Fitting a nanobody to a lipocalin-like protein from Tannerella forsythia

How does a binder grip a surface where charged and polar side chains mingle with a few greasy ones, and where glycines leave the backbone bare? That is the problem at this site, a patch of strands and loops on a lipocalin-like domain-containing protein from Tannerella forsythia.

The target sequence: MKQQIILWIGALLLLTAAAGCEKKDQASSIEGKWSLIKKQGGFSEEKTFEINEVLCIFYSNGLVEVKTTLSPAPFLSEGTYKYSLTSEKVIIINGKSYEFSINQHQLRLIDNAVSDGDIFEFRKI

The starting nanobody: QVQLVESGGGLVQAGGSLRLSCAASGRTSSIYNMGWFRQAPGKERDIVAAIMWRSGRTYYADSVKGRFTISRDNAKNTVYLQMNSLKPEDTAVYYCNAVQIPRGSPGFSSSWGQGTQVTVSS

This is the structural model for those sequences.
């Protein structure tokens, strides 16, 4: 984990000393299989997806596998990417930073929330 | 969820102006952005303009840049579209849209108004 970077990026808003404890709980919470259900572009209509059309499988080893039959891919192209949780509110996937929010059933990723960033909502399966 | 009510549409000659309004009511506290889309007969609905609710940052489709201005009144939860130098190709039903990102949930939602007709005669 890149703890020192989390401290200033995530910590510009919050803690970081608790990253170790909350990192374990947070990593455990995101691990598993997530299906994209909605995407909202900043300048386009909301698009919805069926379960299993776009899958993200987060592994404990810091890899996420993306599976999709859609072209163009609505999130990431099919493949395996590195991810890291830099704080309770920030995840890095394939080198790009997302704000995220999660509970036991839903995951939301926001890519650059200022004006034209995409919003993705996933459901745990 | 929010309810959106558009007003201000109508018939206008080319070169004229109209001002559209969209008032949001209901659960307005989580509005992320609002915007205007339009749909001409037989065509897909396309974005016209959008405004980020907190920052005020705006976006315009190329076809309306310099002629249309989006603005907001956060106290009234209302977005406006000032349409100047109107052309016949601006004829469409104009729809208000709002995107919400609630704080207590990792979801988001999008709401649409019923639309208001804008007709620009040559």
């Amino acid at each position: 984990m890149k703890q020192q970077i989390i401290l200033w990026i995530g910590a510009l808003l919050l803690l970081t000393a608790a990253a170790g404890c909350e990192k374990k709980d947070q990593a455990s919470s995101i691990e598993g299989k997530w299906s994209l259900i909605k995407k909202q572009g900043g300048f386009s209509e909301e698009k919805t997806f069926e379960i299993n059309e776009v899958l993200c499988i987060f592994y404990s080893n810091g890899l996420v596998e993306v599976k999709t039959t859609l072209s163009p891919a609505p999130f990431l192209s099919e493949g395996t990417y590195k991810y890291s949780l830099t704080s309770e509110k920030v995840i890095i996937i394939n080198g790009k930073s997302y704000e995220f929010s999660i509970n036991q059933h839903q995951l939301r990723l926001i890519d650059n929330a200022v004006s034209d960033g995409d919003i993705f909502e996933f459901r745990k399966i | 969820q929010v309810q959106l009510v558009e007003s201000g549409g109508g018939l206008v000659q080319a070169g004229g102006s109209l001002r559209l309004s969209c008032a949001a009511s209901g659960r307005t506290s989580s509005i992320y952005n609002m915007g205007w889309f339009r749909q001409a007969p037989g065509k897909e609905r396309d974005i016209v303009a959008a405004i980020m609710w907190r920052s005020g940052r705006t976006y315009y489709a190329d076809s309306v840049k310099g002629r249309f201005t989006i603005s907001r009144d956060n106290a009234k939860n209302t977005v406006y579209l000032q349409m100047n130098s109107l052309k016949p190709e601006d004829t469409a039903v104009y729809y208000c849209n709002a995107v919400q990102i609630p704080r207590g949930s990792p979801g988001f939602s999008s709401s649409w108004g019923q639309g208001t007709q804008v007709t620009v005669s040559s």

Residues are numbered sequentially along each chain, not by an antibody scheme. Nothing here is measured in an experiment: all structures and binding effects are computed predictions. Each round edits the current lead, the best design so far.

The binder's Y59, in CDR2, rests against target F43. What does Y59H, a smaller and more polar ring, do? Predicted binding is unchanged. Histidine still meets F43, and binder P106 picks up target R108. Either ring seems to serve, and the starting design stays the lead.

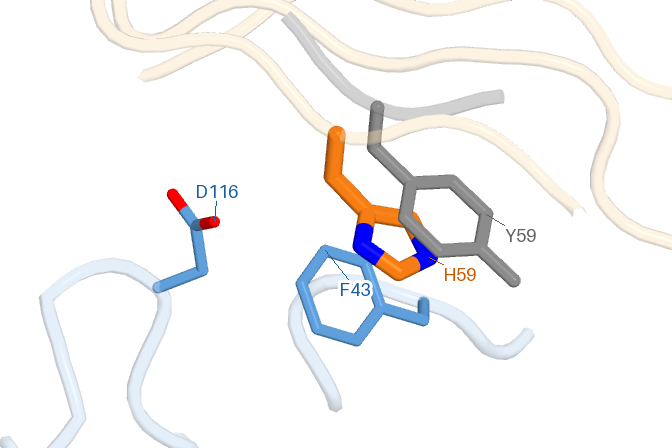
Y59H beside target F43 and D116, with the old side chain gray, the new one orange and target residues blue. Here and below, any dashes link polar atoms that lie close in one sampled model; some don't hold up in repeat predictions, and the text doesn't count them.

In CDR3, binder S110 only grazes target Q40 and E46. What happens when S110G removes its side chain? The edit is predicted to be damaging. No reliable bound arrangement emerges, perhaps because glycine loosens the loop or a useful hydroxyl is gone.

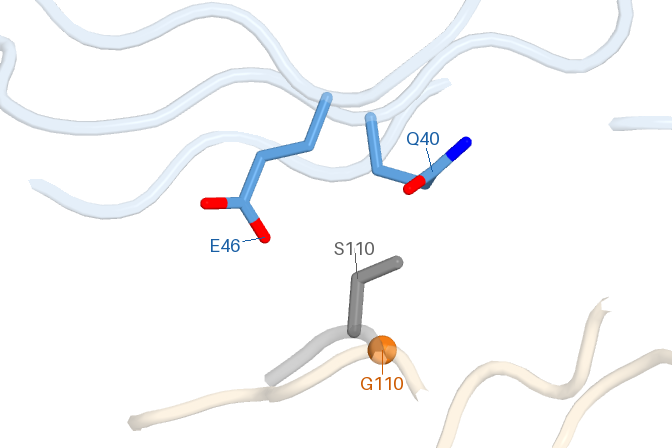
S110G with target Q40 and E46.

Binder F108, also in CDR3, lies against target K38, K39, Q40, I119 and E121, and its backbone hydrogen-bonds to K38 and E121. How does the larger ring of F108W fare? Predicted binding is sharply reduced. The model cannot place the binder with confidence, suggesting that tryptophan does not fit here.

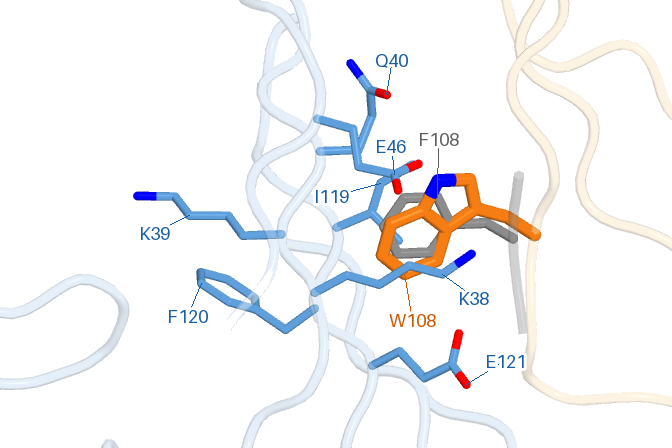
F108W among target K38, K39, Q40, I119 and E121.

What about F108G, which takes that same ring away from those target neighbors? This is predicted to be severely damaging, again without a dependable complex. Since both growing and removing the ring hurt, the site probably needs filling by something close to phenylalanine in shape.

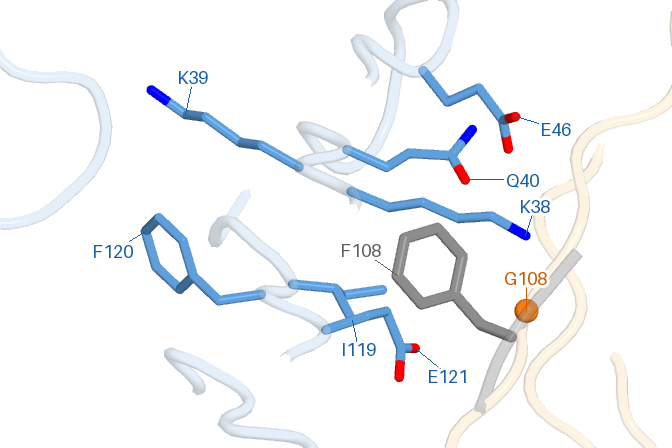
F108G among target K38, K39, Q40, I119 and E121.

Next door, binder S109 just brushes target K38. What does S109Y make of that position? It is predicted to be tolerated. The tyrosine finds no lasting partner and probably faces solvent, although binder I101 gains contact with target I110. The lead keeps serine.

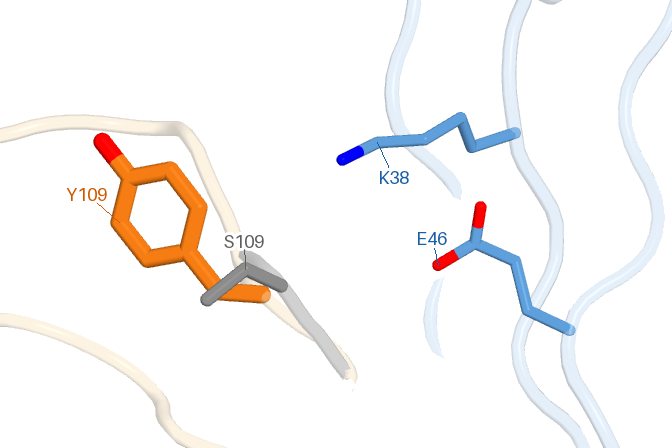
S109Y near target K38 and E46.

Binder V99, in CDR3, sits against target Q40. How does V99R, with its long, charged side chain, affect the design? Predicted binding is reduced, and the docking becomes uncertain. Arginine may be too long for the space beside Q40.

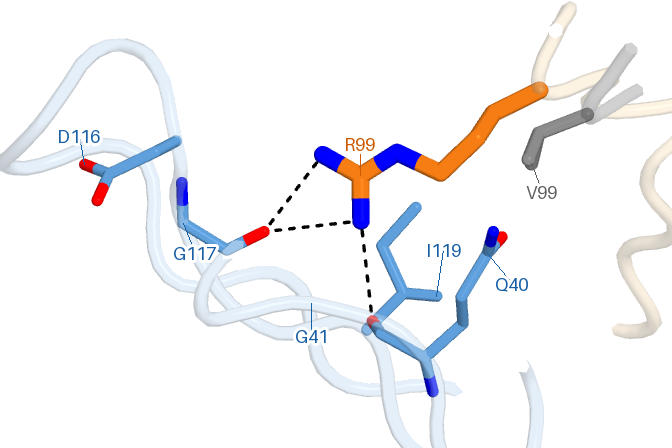
V99R with target Q40, G41, D116, G117 and I119.

The backbone of binder G107, in CDR3, hydrogen-bonds to target R108. What follows when G107N adds a side chain? The edit is predicted to be damaging. With no trustworthy structure to inspect, one can only infer that this close approach needs glycine's small size or flexibility.

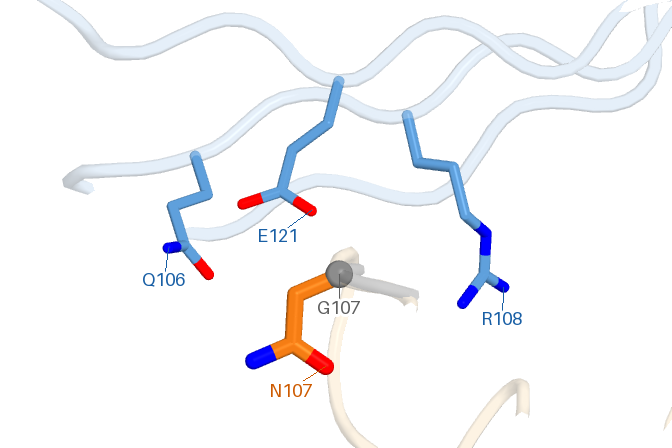
G107N near target Q106, R108 and E121.

Binder R54, in CDR2, has no regular partner on the target. What does R54S do by dropping its charge? Predicted binding is essentially unchanged. Serine is equally unengaged, so the position seems to matter little, though binder Y32 gains a hydrogen bond to the backbone of target G117. The edit is not kept.

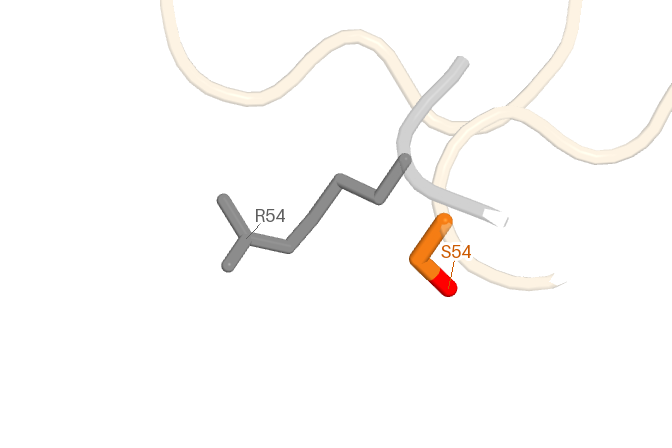
R54S, with no target residue close enough to draw.

Back at the binder valine that touches target Q40, how does the aromatic V99Y perform? Predicted binding is greatly reduced, and no convincing complex forms. Like arginine, tyrosine is much larger than valine, which points to limited room.

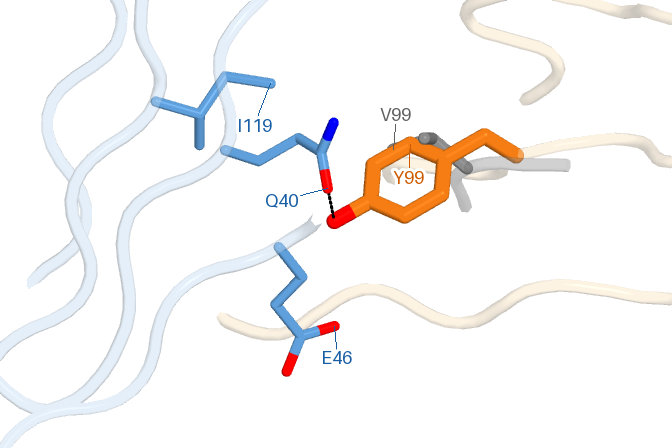
V99Y with target Q40, E46 and I119.

In CDR1, binder N33 lightly touches target G42. What comes of shortening it with N33S? The edit is predicted to be advantageous and enters the current lead. Serine touches G42 just as lightly, so the contacts do not explain the gain; a smaller residue may simply sit more easily beside bare backbone.

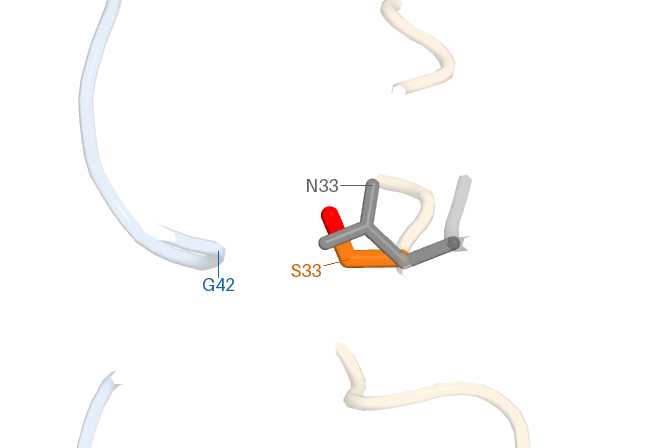
N33S beside target G42.

Binder A50, in CDR2, presses its methyl group against target F43. What happens when A50G removes it? Predicted binding is improved, and the current lead becomes N33S/A50G. Glycine hardly reaches F43, but binder S33 now hydrogen-bonds to the backbone of target G42. The freed space may let the target's loop settle closer.

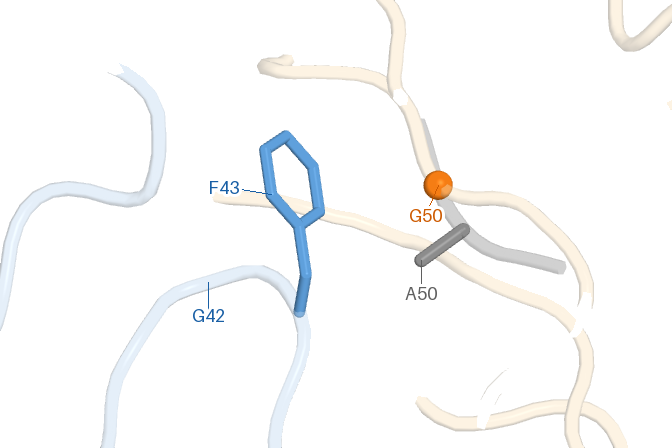
A50G with target G42 and F43.

The current lead still has V99 against target Q40. What does V99P do there? It is predicted to be strongly advantageous and is carried forward. Proline keeps the Q40 contact, while binder Y32 shifts its packing from target G117 to G42. Binder M52 gains target S115 and D116, as binder R57 gives up its packing and backbone bond with S115. Compact where arginine and tyrosine are bulky, proline probably also stiffens CDR3 in a suitable shape.

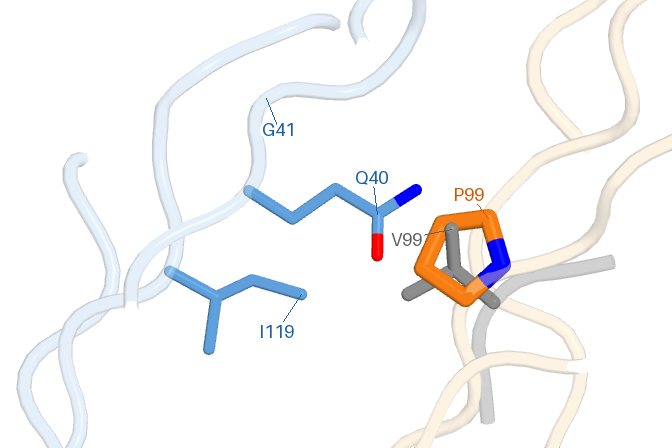
V99P with target Q40, G41 and I119.

Binder S55, in CDR2, skims target S115. How does the greasy, branched S55I fare? Predicted binding is sharply reduced. Isoleucine does lie against S115, but binder S110 loses its contact with target E46. Bulk at this polar edge may nudge the whole binder out of position.

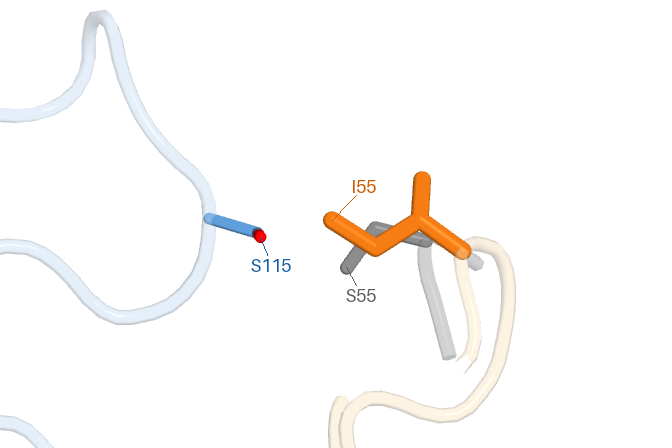
S55I beside target S115, with the old binder laid onto the new pose.

Binder S105, in CDR3, hydrogen-bonds through its backbone to target R108. What does the negative charge of S105E bring? The edit is predicted to be tolerated, and the lead stands. The same bond remains and no salt bridge appears, so the backbone seems to do the work here.

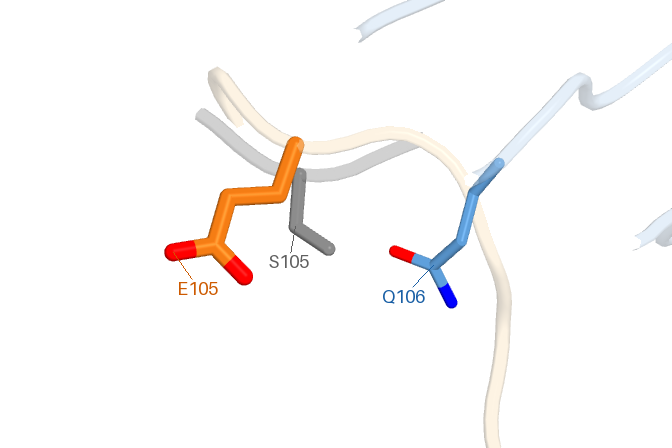
S105E near target Q106.

In CDR2, binder M52 now touches target F43, S115 and D116. What results from making it a ring with M52F? This is predicted to be severely damaging. Phenylalanine keeps F43 and D116 and reaches G42, but loses S115. Binder S55 gains a bond to target D116, and binder I101 meets target R108. However, binder Y32, R57 and S110 lose their links to target G42, S115 and E46, respectively. A rigid ring probably displaces neighbors that flexible methionine accommodates.

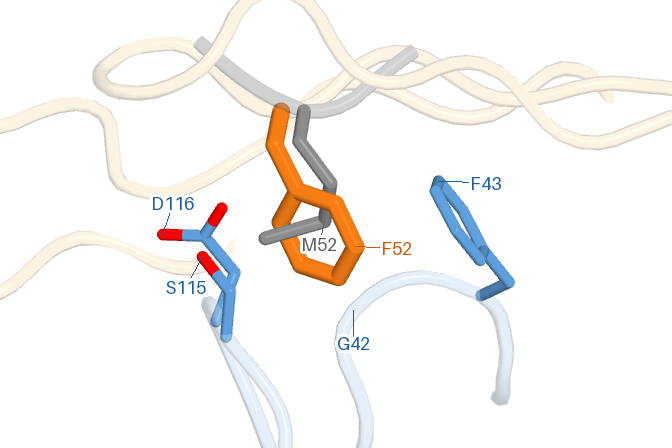
M52F with target G42, F43, S115 and D116.

In the current lead, binder S110 hydrogen-bonds to target Q40 and lies against E46. What does S110Y do by moving the hydroxyl onto a ring? Predicted binding is greatly reduced. The E46 contact survives, but the Q40 bond goes, despite new contacts from binder R57, I101 and W112. Together with the glycine result, this suggests a need for a short polar side chain.

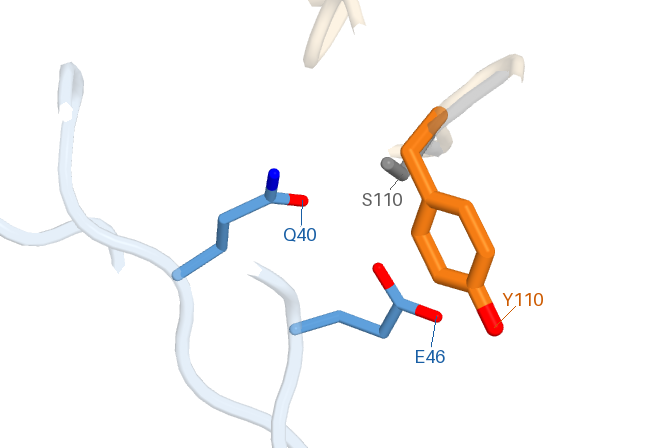
S110Y with target Q40 and E46.

Returning to the binder methionine against target F43, S115 and D116, how does M52Y, a ring with a hydroxyl, compare with the lead? It is predicted to be damaging. Tyrosine keeps F43 and D116 but loses S115, and the surrounding contacts shift just as with phenylalanine. The shared ring is the likely cause.

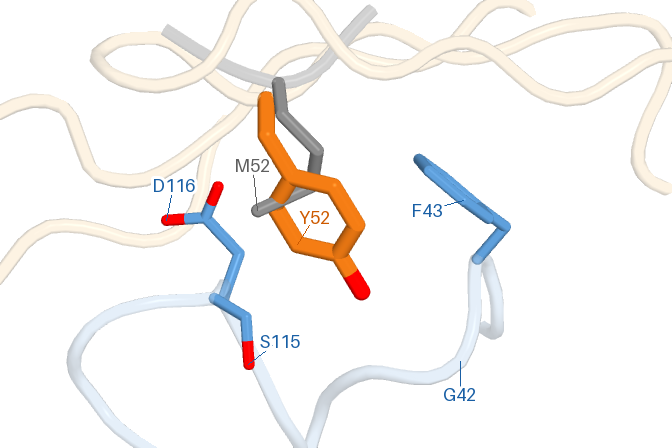
M52Y with target G42, F43, S115 and D116.

The best design is N33S/A50G/V99P, with a confidently modelled interface and predicted binding greatly improved over the start.

Its sequence: QVQLVESGGGLVQAGGSLRLSCAASGRTSSIYSMGWFRQAPGKERDIVAGIMWRSGRTYYADSVKGRFTISRDNAKNTVYLQMNSLKPEDTAVYYCNAPQIPRGSPGFSSSWGQGTQVTVSS

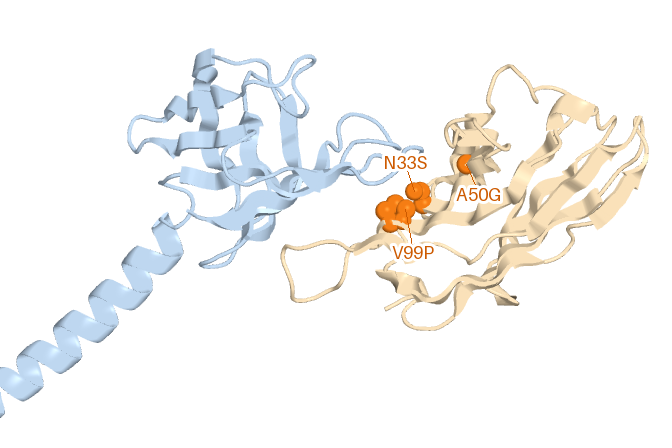
The whole final complex, with the target pale blue, the binder pale orange and side chains that differ from the start as orange spheres.

So what does this target want? The predictions favor a CDR3 with phenylalanine at 108 against target K38, K39, Q40, I119 and E121, and glycine at 107, whose backbone joins that of 105 in bonding to target R108. Around target Q40 they favor compact proline at 99 and serine at 110. Along the target's G42 and F43 they favor small residues, serine at 33 and glycine at 50, with flexible methionine at 52 bridging to S115 and D116.

Other modelled contacts, not tested by edits, complete the interface. Binder Y32 and I101 cover target I110 and I119, binder P106 rests on target S101, I102, N103 and Q106, and binder N97 bonds to target Q40. Binder F37, I47 and W112 flank the target loop from F43 to E45, while binder R45 and R57 form salt bridges with target E45 and D116.

Binder positions 54, 59, 105 and 109 accept the substitutions tried without predicted gain. The predictions argue against rings at 52, bulk at 55, 99 or 110, asparagine at 107, glycine at 108 or 110, and tryptophan at 108.